# Fitting a helical minibinder to an ester cyclase

This site on an Actinomycetota ester cyclase poses a mixed chemical problem. Its helices present greasy side chains that need covering, while its glycine-containing loops expose backbone groups that need polar partners if water is displaced. The binder is a helical protein of 78 residues.

Target: MADPQTEETRRIVKRFTLDCENDFPLTDPSDESWKDRLWELFEELVHPDIVLHGIPGLTRGYRPWYERFVSVGQNFPDGLTTIDVLTAEGDKATMVWTWEGTHIREVMGAPPTGKRVRVQAVMVQRVEKGKIVEHWVGFDSMRWLEQLGLVGDDLSAIGTGHAVSPPSR

Starting binder: MELFNQLNGVQRNVVYQVMVSAVFSGIDKQDEESVSKIEFMLRHAFEDQGVELPPSIDARDLAREVNAFLADRLRRAS

Predicted structure:
Amino acid sequence: MADPQTEETRRIVKRFTLDCENDFPLTDPSDESWKDRLWELFEELVHPDIVLHGIPGLTRGYRPWYERFVSVGQNFPDGLTTIDVLTAEGDKATMVWTWEGTHIREVMGAPPTGKRVRVQAVMVQRVEKGKIVEHWVGFDSMRWLEQLGLVGDDLSAIGTGHAVSPPSR
Amino acid sequence: MELFNQLNGVQRNVVYQVMVSAVFSGIDKQDEESVSKIEFMLRHAFEDQGVELPPSIDARDLAREVNAFLADRLRRAS
């Protein structure tokens, strides 16, 4: 039998992922009630002093993290998260998920790119007393940027991460 | 990007993460306020990951380069 702490951890992390990442699709662009529902979920599931890793510029606090989710939802309103793997042990759960969405919001005064992004990511979350208190995330940022057309041919000139092999003659 | 090209692979990965964060944050202008936000993201990301920015590279100068690069590329991609 799985221990009660492990099952609570699994339940909290799964609910956060599915409810905060997916259940607010935009069916009417003028209807912003999804932000209120998202905030209610943050208040229920996330500790106010949550510690964040892997998100540049965000190190602590559920309100700045909520604001990031709002921004993502505005830029990619068709965003969809699919859980590929979820495991839990004690106070931690690890998840591999696939996120996809279309970039439809204006950025830096330019029209939206209209490009579709699909990335797989890894997350760890630690749960205490029914709330997420610590979060780690990692994904291939270069691949994300490539899909938006922000980096590409320049990668072959810049470095060798996922650089295209030199052509044979 | 002159300063970016001086970075090694690990350092470049940190900058890519900052670029993603900047796009997600809706940084929508090429100005000193946007540079300050990106500089903050850079300093925190390097510190959080234990990756050292080369002493010869100023974080704000790199942030300005990143801001300009993103603005140019977003314009071209649209």

Nothing here has been assayed; all structures and binding effects are model predictions.

## 1. Arginine 12 to lysine

Binder Arg12, in helix 2, has no steady contact with the target. The lysine variant is predicted to perform on par with the starting design, which remains the working design. Lys12 finds no lasting partner either, as might be expected when one flexible cation replaces another.

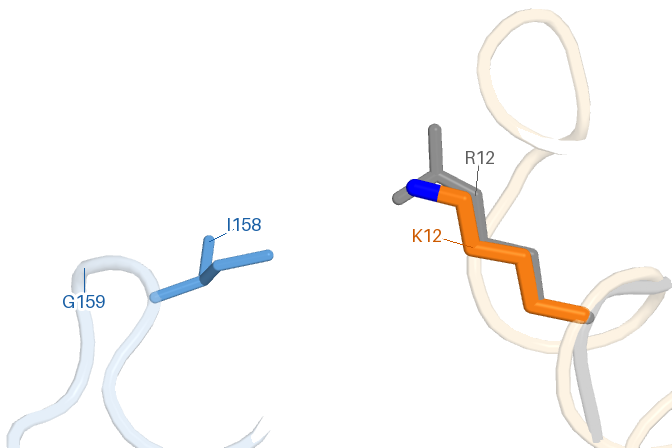
Arginine 12 to lysine near target Ile158 and Gly159, with the old side chain gray, the new one orange and target residues blue. The close-ups each come from a single predicted structure, whose polar contacts are dashed; the text goes by what most predictions agree on, which may be fewer bonds.

## 2. Valine 23 to isoleucine

Binder Val23, in helix 2, rests against target Trp144. Predicted affinity improves, and this variant becomes the working design. Ile23 meets the same tryptophan, so its extra carbon probably fills out an existing hydrophobic contact.

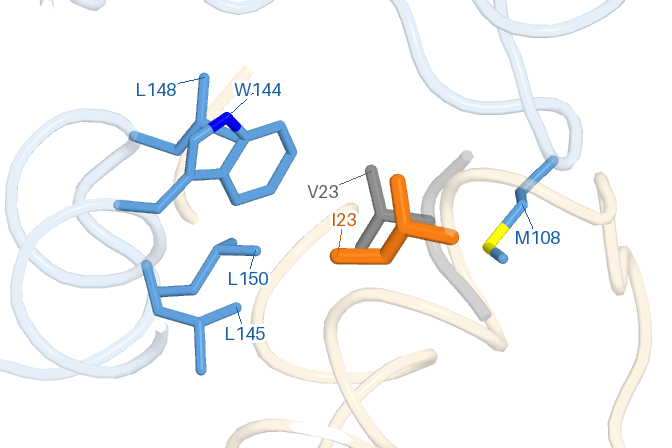
Valine 23 to isoleucine, with target Met108, Trp144, Leu145, Leu148 and Leu150.

## 3. Aspartate 48 to glutamate

Binder Asp48, in helix 3, only grazes target Gly54. The binder bearing glutamate is predicted to stick better than the working design, and replaces it. Glu48 hydrogen-bonds to the Gly54 backbone, suggesting that one more methylene brings the carboxylate within reach.

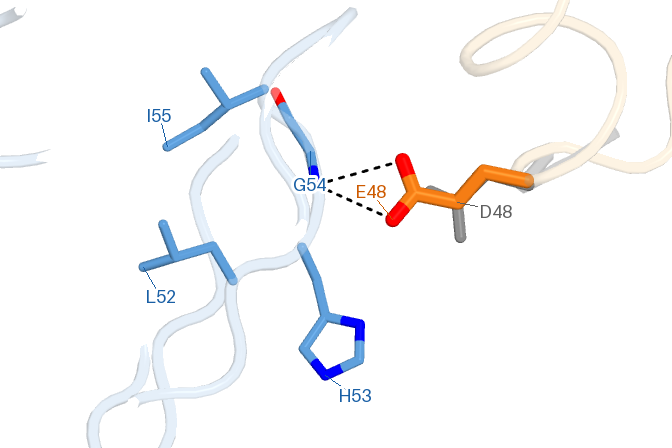
Aspartate 48 to glutamate, beside target Leu52 through Ile55.

## 4. Aspartate 28 to tyrosine, leucine 74 to lysine

Binder Asp28, in the loop after helix 2, bonds backbone to backbone with target Gly109. Binder Leu74, in helix 4, packs against target Val107, Met108 and Leu150. The variant performs worse than the working design in the model and is dropped.

The binder shifts: Tyr28 merely brushes target Val107 and Met108, and Lys74 lies against target Gly109 and Ala110. Losing the backbone bond or putting charge beside a greasy patch could each be responsible.

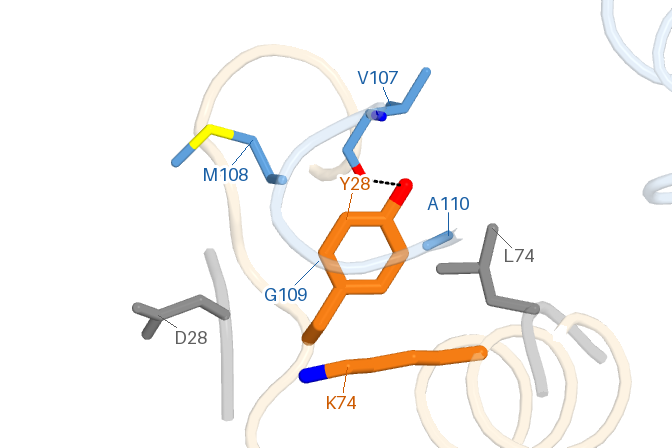
Aspartate 28 to tyrosine and leucine 74 to lysine near target Val107 through Ala110, with the old binder laid onto the new pose.

## 5. Valine 18 to alanine, histidine 44 to methionine

Binder Val18, in helix 2, touches target Pro56. Binder His44, in helix 3, covers target Pro56, Gly57 and Thr59 and hydrogen-bonds to the Gly57 backbone. Computed affinity falls sharply, so the working design stands.

Ala18 scarcely reaches the proline, and Met44 keeps only the packing on Gly57. Both mutations loosen the hold on one target loop, and their shares cannot be separated.

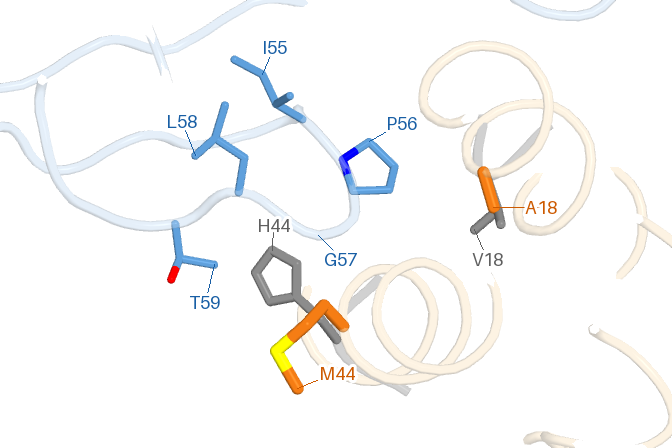
Valine 18 to alanine and histidine 44 to methionine, along target Ile55 through Thr59.

## 6. Arginine 12 to lysine

Binder Arg12 still lacks a steady partner in the current working design. With lysine, the binder is expected to stick about as well, and arginine stays. Lys12 again makes no persistent contact.

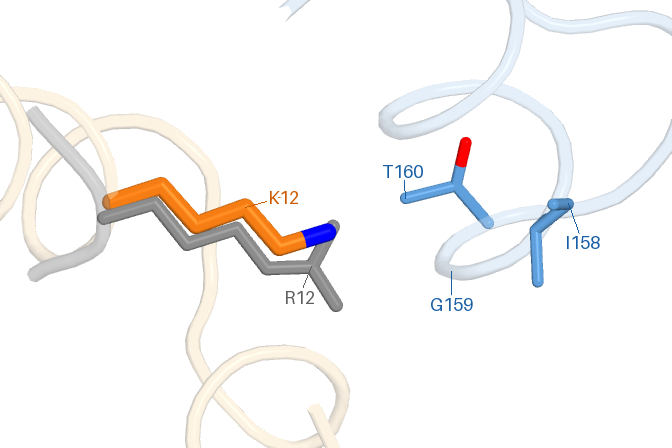
Arginine 12 to lysine, near target Ile158, Gly159 and Thr160.

## 7. Glutamine 17 to leucine

Binder Gln17, in helix 2, lies against target Ser141. This variant is predicted to perform worse than the working design and is set aside. Leu17 trades the serine for target Pro56 and Phe139. Those look like suitable partners, so the contacts do not explain the loss; perhaps this spot prefers a polar group.

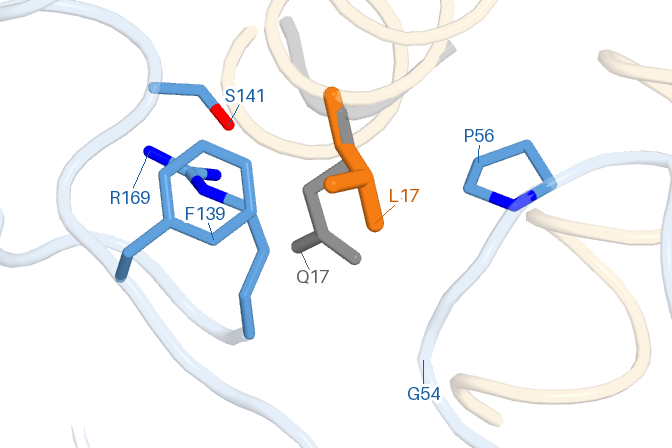
Glutamine 17 to leucine, with target Pro56, Phe139 and Ser141.

## 8. Histidine 44 to glutamine, glutamate 48 to asparagine

Binder His44 and Glu48 hydrogen-bond to the backbone of target Gly57 and Gly54, respectively. Predicted affinity diminishes, and neither mutation is kept.

Gln44 preserves its hydrogen bond and touches target Thr59, but no longer packs on Pro56 or Gly57. The shorter Asn48 loses the Gly54 bond and only skims Thr59. Polarity alone seems insufficient without the matching shape and reach.

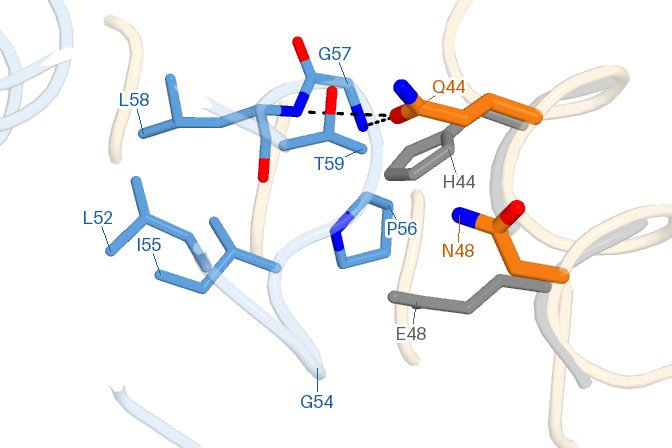
Histidine 44 to glutamine and glutamate 48 to asparagine, along target Gly54 through Thr59.

## 9. Glutamate 48 to threonine, arginine 73 to phenylalanine

Binder Glu48 holds the target's Gly54 backbone. Binder Arg73, in helix 4, packs on target Leu150, hydrogen-bonds to its backbone and forms a salt bridge with target Asp154. The binder bearing both mutations is predicted to stick far worse than the working design and is discarded.

The pose moves, Thr48 has no steady contact, and Phe73 rests on target Gly149 and Leu150. Polar anchors vanish from separate helices, and either loss may matter.

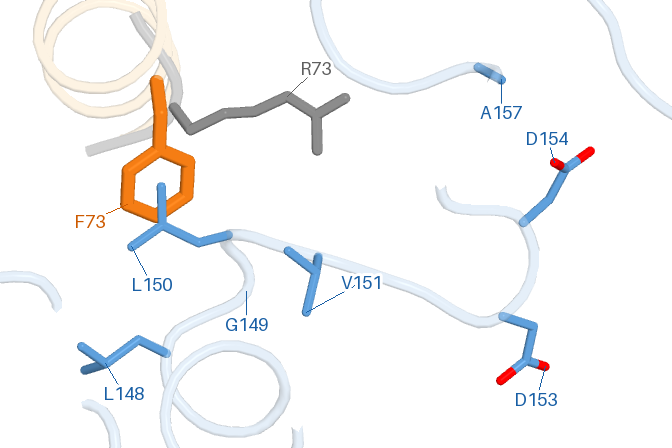
Arginine 73 to phenylalanine, with target Gly149, Leu150 and Asp154.

## 10. Phenylalanine 69 to alanine

Binder Phe69, in helix 4, touches target Val151. In the model, the alanine variant performs on par with the working design, which is retained. Ala69 has no steady contact, so the ring apparently contributes little to binding.

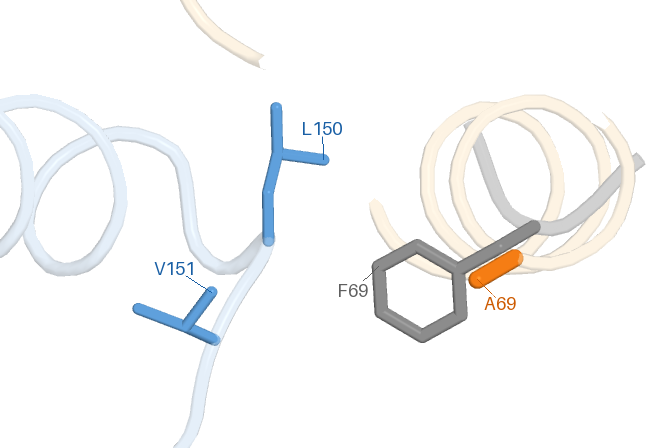
Phenylalanine 69 to alanine, beside target Leu150 and Val151.

## 11. Phenylalanine 24 to methionine, aspartate 28 to proline

Binder Phe24, in helix 2, packs against target Arg68, Val72 and Trp144, while its backbone bonds to target Ser71. Binder Asp28 pairs with the target's Gly109 backbone. Computed affinity rises, and both mutations enter the working design.

Met24 gives up Arg68 but keeps the other contacts, and Pro28 makes backbone bonds with both target Met108 and Gly109. The backbones of binder Ile23, Ser25 and Ile27 gain bonds to target Asn75, Ser71 and Met108, respectively. Flexible methionine may let the helix settle while proline stiffens the loop, though neither is tested alone.

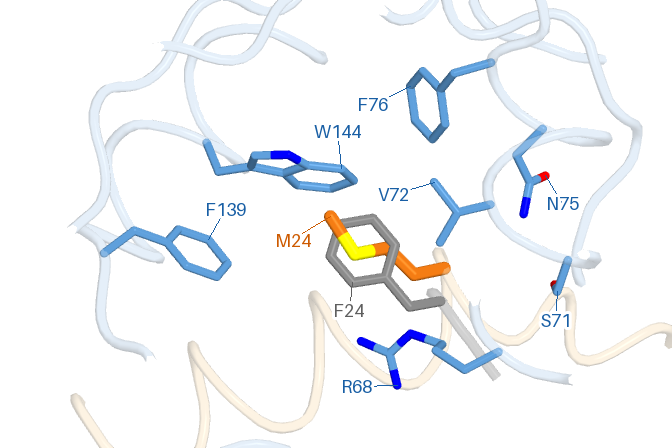
Phenylalanine 24 to methionine, with target Arg68, Ser71, Val72, Asn75 and Trp144.

## 12. Alanine 22 to proline, leucine 74 to lysine

Binder Ala22, in helix 2, just reaches target Met108, while binder Leu74 covers target Val107, Met108 and Leu150. This binder is expected to stick far worse than the working design and is not kept.

The model cannot place it with confidence, so no new contacts can be assigned. Proline may distort the helix, and lysine is an awkward match for the hydrophobic patch.

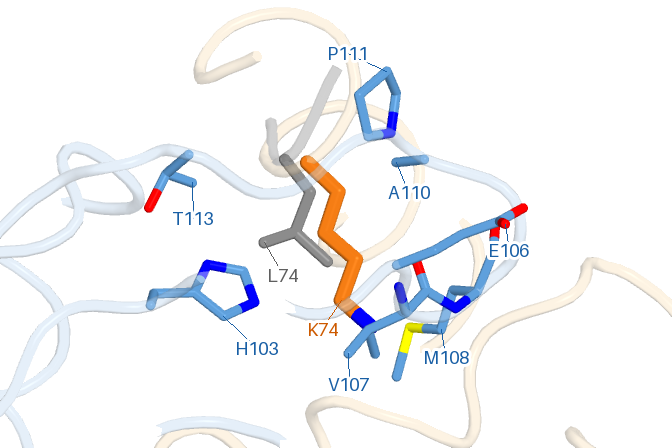
Leucine 74 to lysine near target Val107 and Met108, with the variant laid onto the earlier design's pose.

## 13. Alanine 77 to aspartate

Binder Ala77, in helix 4, sits against target Thr113. The variant's predicted performance is worse, leaving the working design unchanged. Asp77 also reaches target Lys115, but without a salt bridge, and binder Ile27 and Pro28 lose their backbone bonds to target Met108. The larger, charged group may disturb the binder's seating.

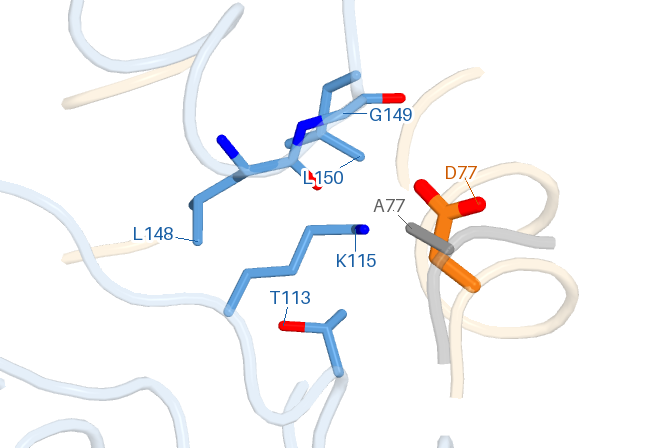
Alanine 77 to aspartate, with target Thr113 and Lys115.

## 14. Histidine 44 to phenylalanine

Binder His44 spans target Pro56, Gly57 and Thr59 and bonds to the Gly57 backbone. Predicted affinity drops steeply, so histidine stays.

Phe44 still touches Gly57 and Thr59 but loses Pro56 and the hydrogen bond, and binder Glu48 lets go of target Gly54. Together with the methionine and glutamine variants, this suggests that the loop favors a ring that can also hydrogen-bond.

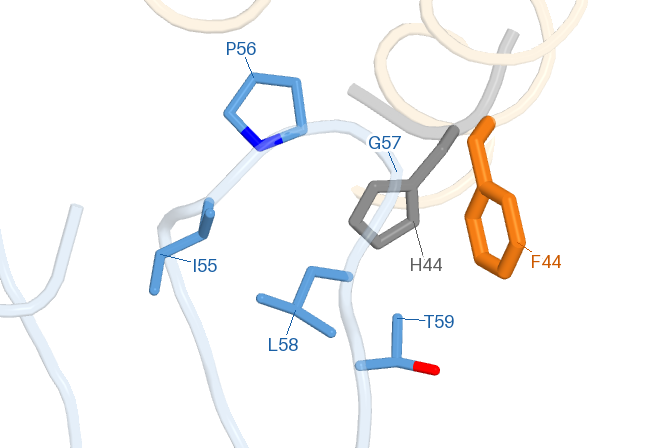
Histidine 44 to phenylalanine, against target Ile55 through Thr59.

## 15. Arginine 73 to histidine, alanine 77 to isoleucine

Binder Arg73 packs on target Leu150 and bonds to its backbone, and binder Ala77 touches target Thr113. The doubly mutated binder is modelled to stick worse than the working design and is passed over.

His73 hardly reaches Leu150, while Ile77 adds target Gly149 and Leu150. Backbone bonds from binder Ile23, Ser25 and Pro28 also disappear. The extra packing may not repay the lost hydrogen bonds.

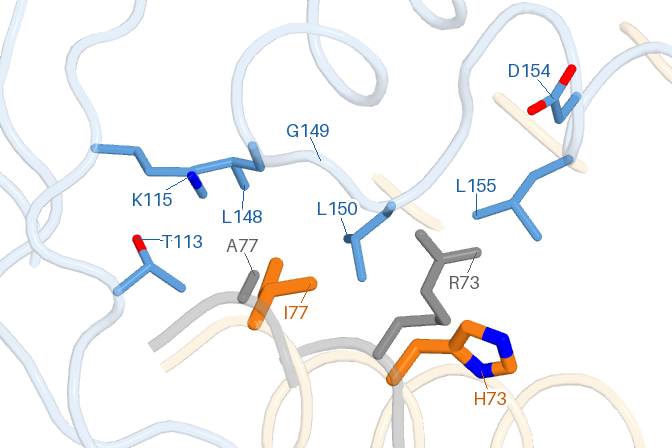
Arginine 73 to histidine and alanine 77 to isoleucine, with target Thr113, Gly149 and Leu150.

## 16. Isoleucine 27 to phenylalanine

Binder Ile27, in the loop after helix 2, meets target Met108 through packing and a backbone bond. The variant is predicted to perform about as well as the working design, so isoleucine remains. Phe27 keeps both interactions, although binder Pro28 loses its bond to Met108. Either hydrophobic side chain seems to serve.

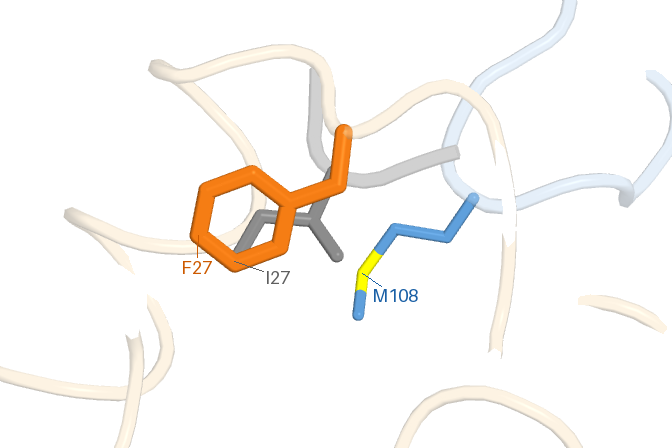
Isoleucine 27 to phenylalanine, beside target Met108.

## 17. Glutamate 48 to leucine

Binder Glu48 lies against target His53 and bonds to the target's Gly54 backbone. Computed affinity is greatly diminished, and the mutation is dropped.

Leu48 makes no steady contact, and backbone bonds from binder Ile23, Ser25 and Ile27 are lost too. Since aspartate, asparagine and threonine also miss Gly54's hydrogen bond, this position probably needs both length and a polar tip.

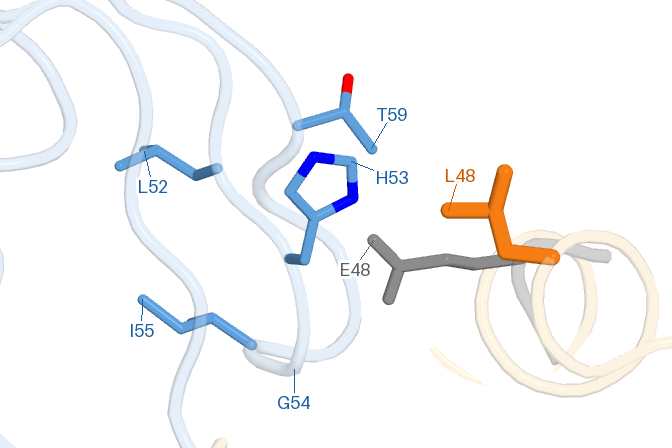
Glutamate 48 to leucine, with target His53, Gly54 and Thr59.

## What this target wants

The best design is variant 11, carrying valine 23 to isoleucine, phenylalanine 24 to methionine, aspartate 28 to proline and aspartate 48 to glutamate. It is predicted to bind far better than the start, with a confidently modelled interface.

Final binder: MELFNQLNGVQRNVVYQVMVSAIMSGIPKQDEESVSKIEFMLRHAFEEQGVELPPSIDARDLAREVNAFLADRLRRAS

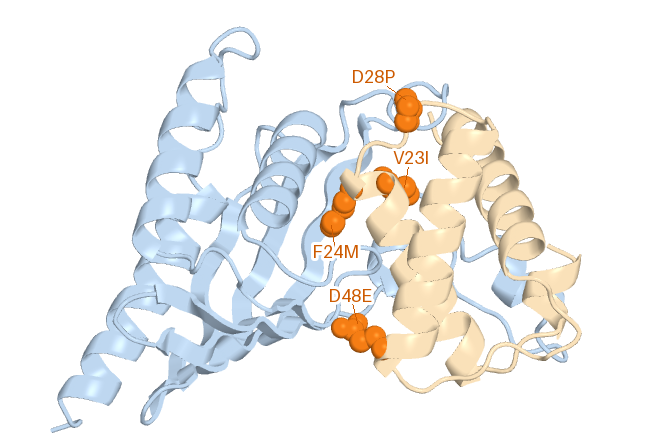
The final complex, with the target pale blue, the binder pale orange and side chains that differ from the start as orange spheres.

The predictions favor a hydrophobic face on helix 2, where binder Tyr16, Met19, Val20, Ile23 and Met24 cover the surface around target Trp144 and Leu145. Alongside it, binder Ser21 hydrogen-bonds to target Pro56 and Arg68. At the target's Met108 loop, they favor backbone pairing, with a hydrophobic residue at binder position 27 and proline at 28, the latter tested only together with Met24.

Target backbone groups elsewhere appear to need specific binder side chains: a polar ring in His44, a long carboxylate in Glu48 and, less certainly, a long hydrogen-bond donor in Arg73. The models also lean toward keeping binder Gln17 polar, Leu74 hydrophobic and Ala77 small, while positions 12 and 69 tolerate the changes tried.

Proline at binder position 22 looks risky. Above all, the predictions argue against replacing the hydrogen-bonding side chains at binder positions 44 and 48 with purely hydrophobic ones.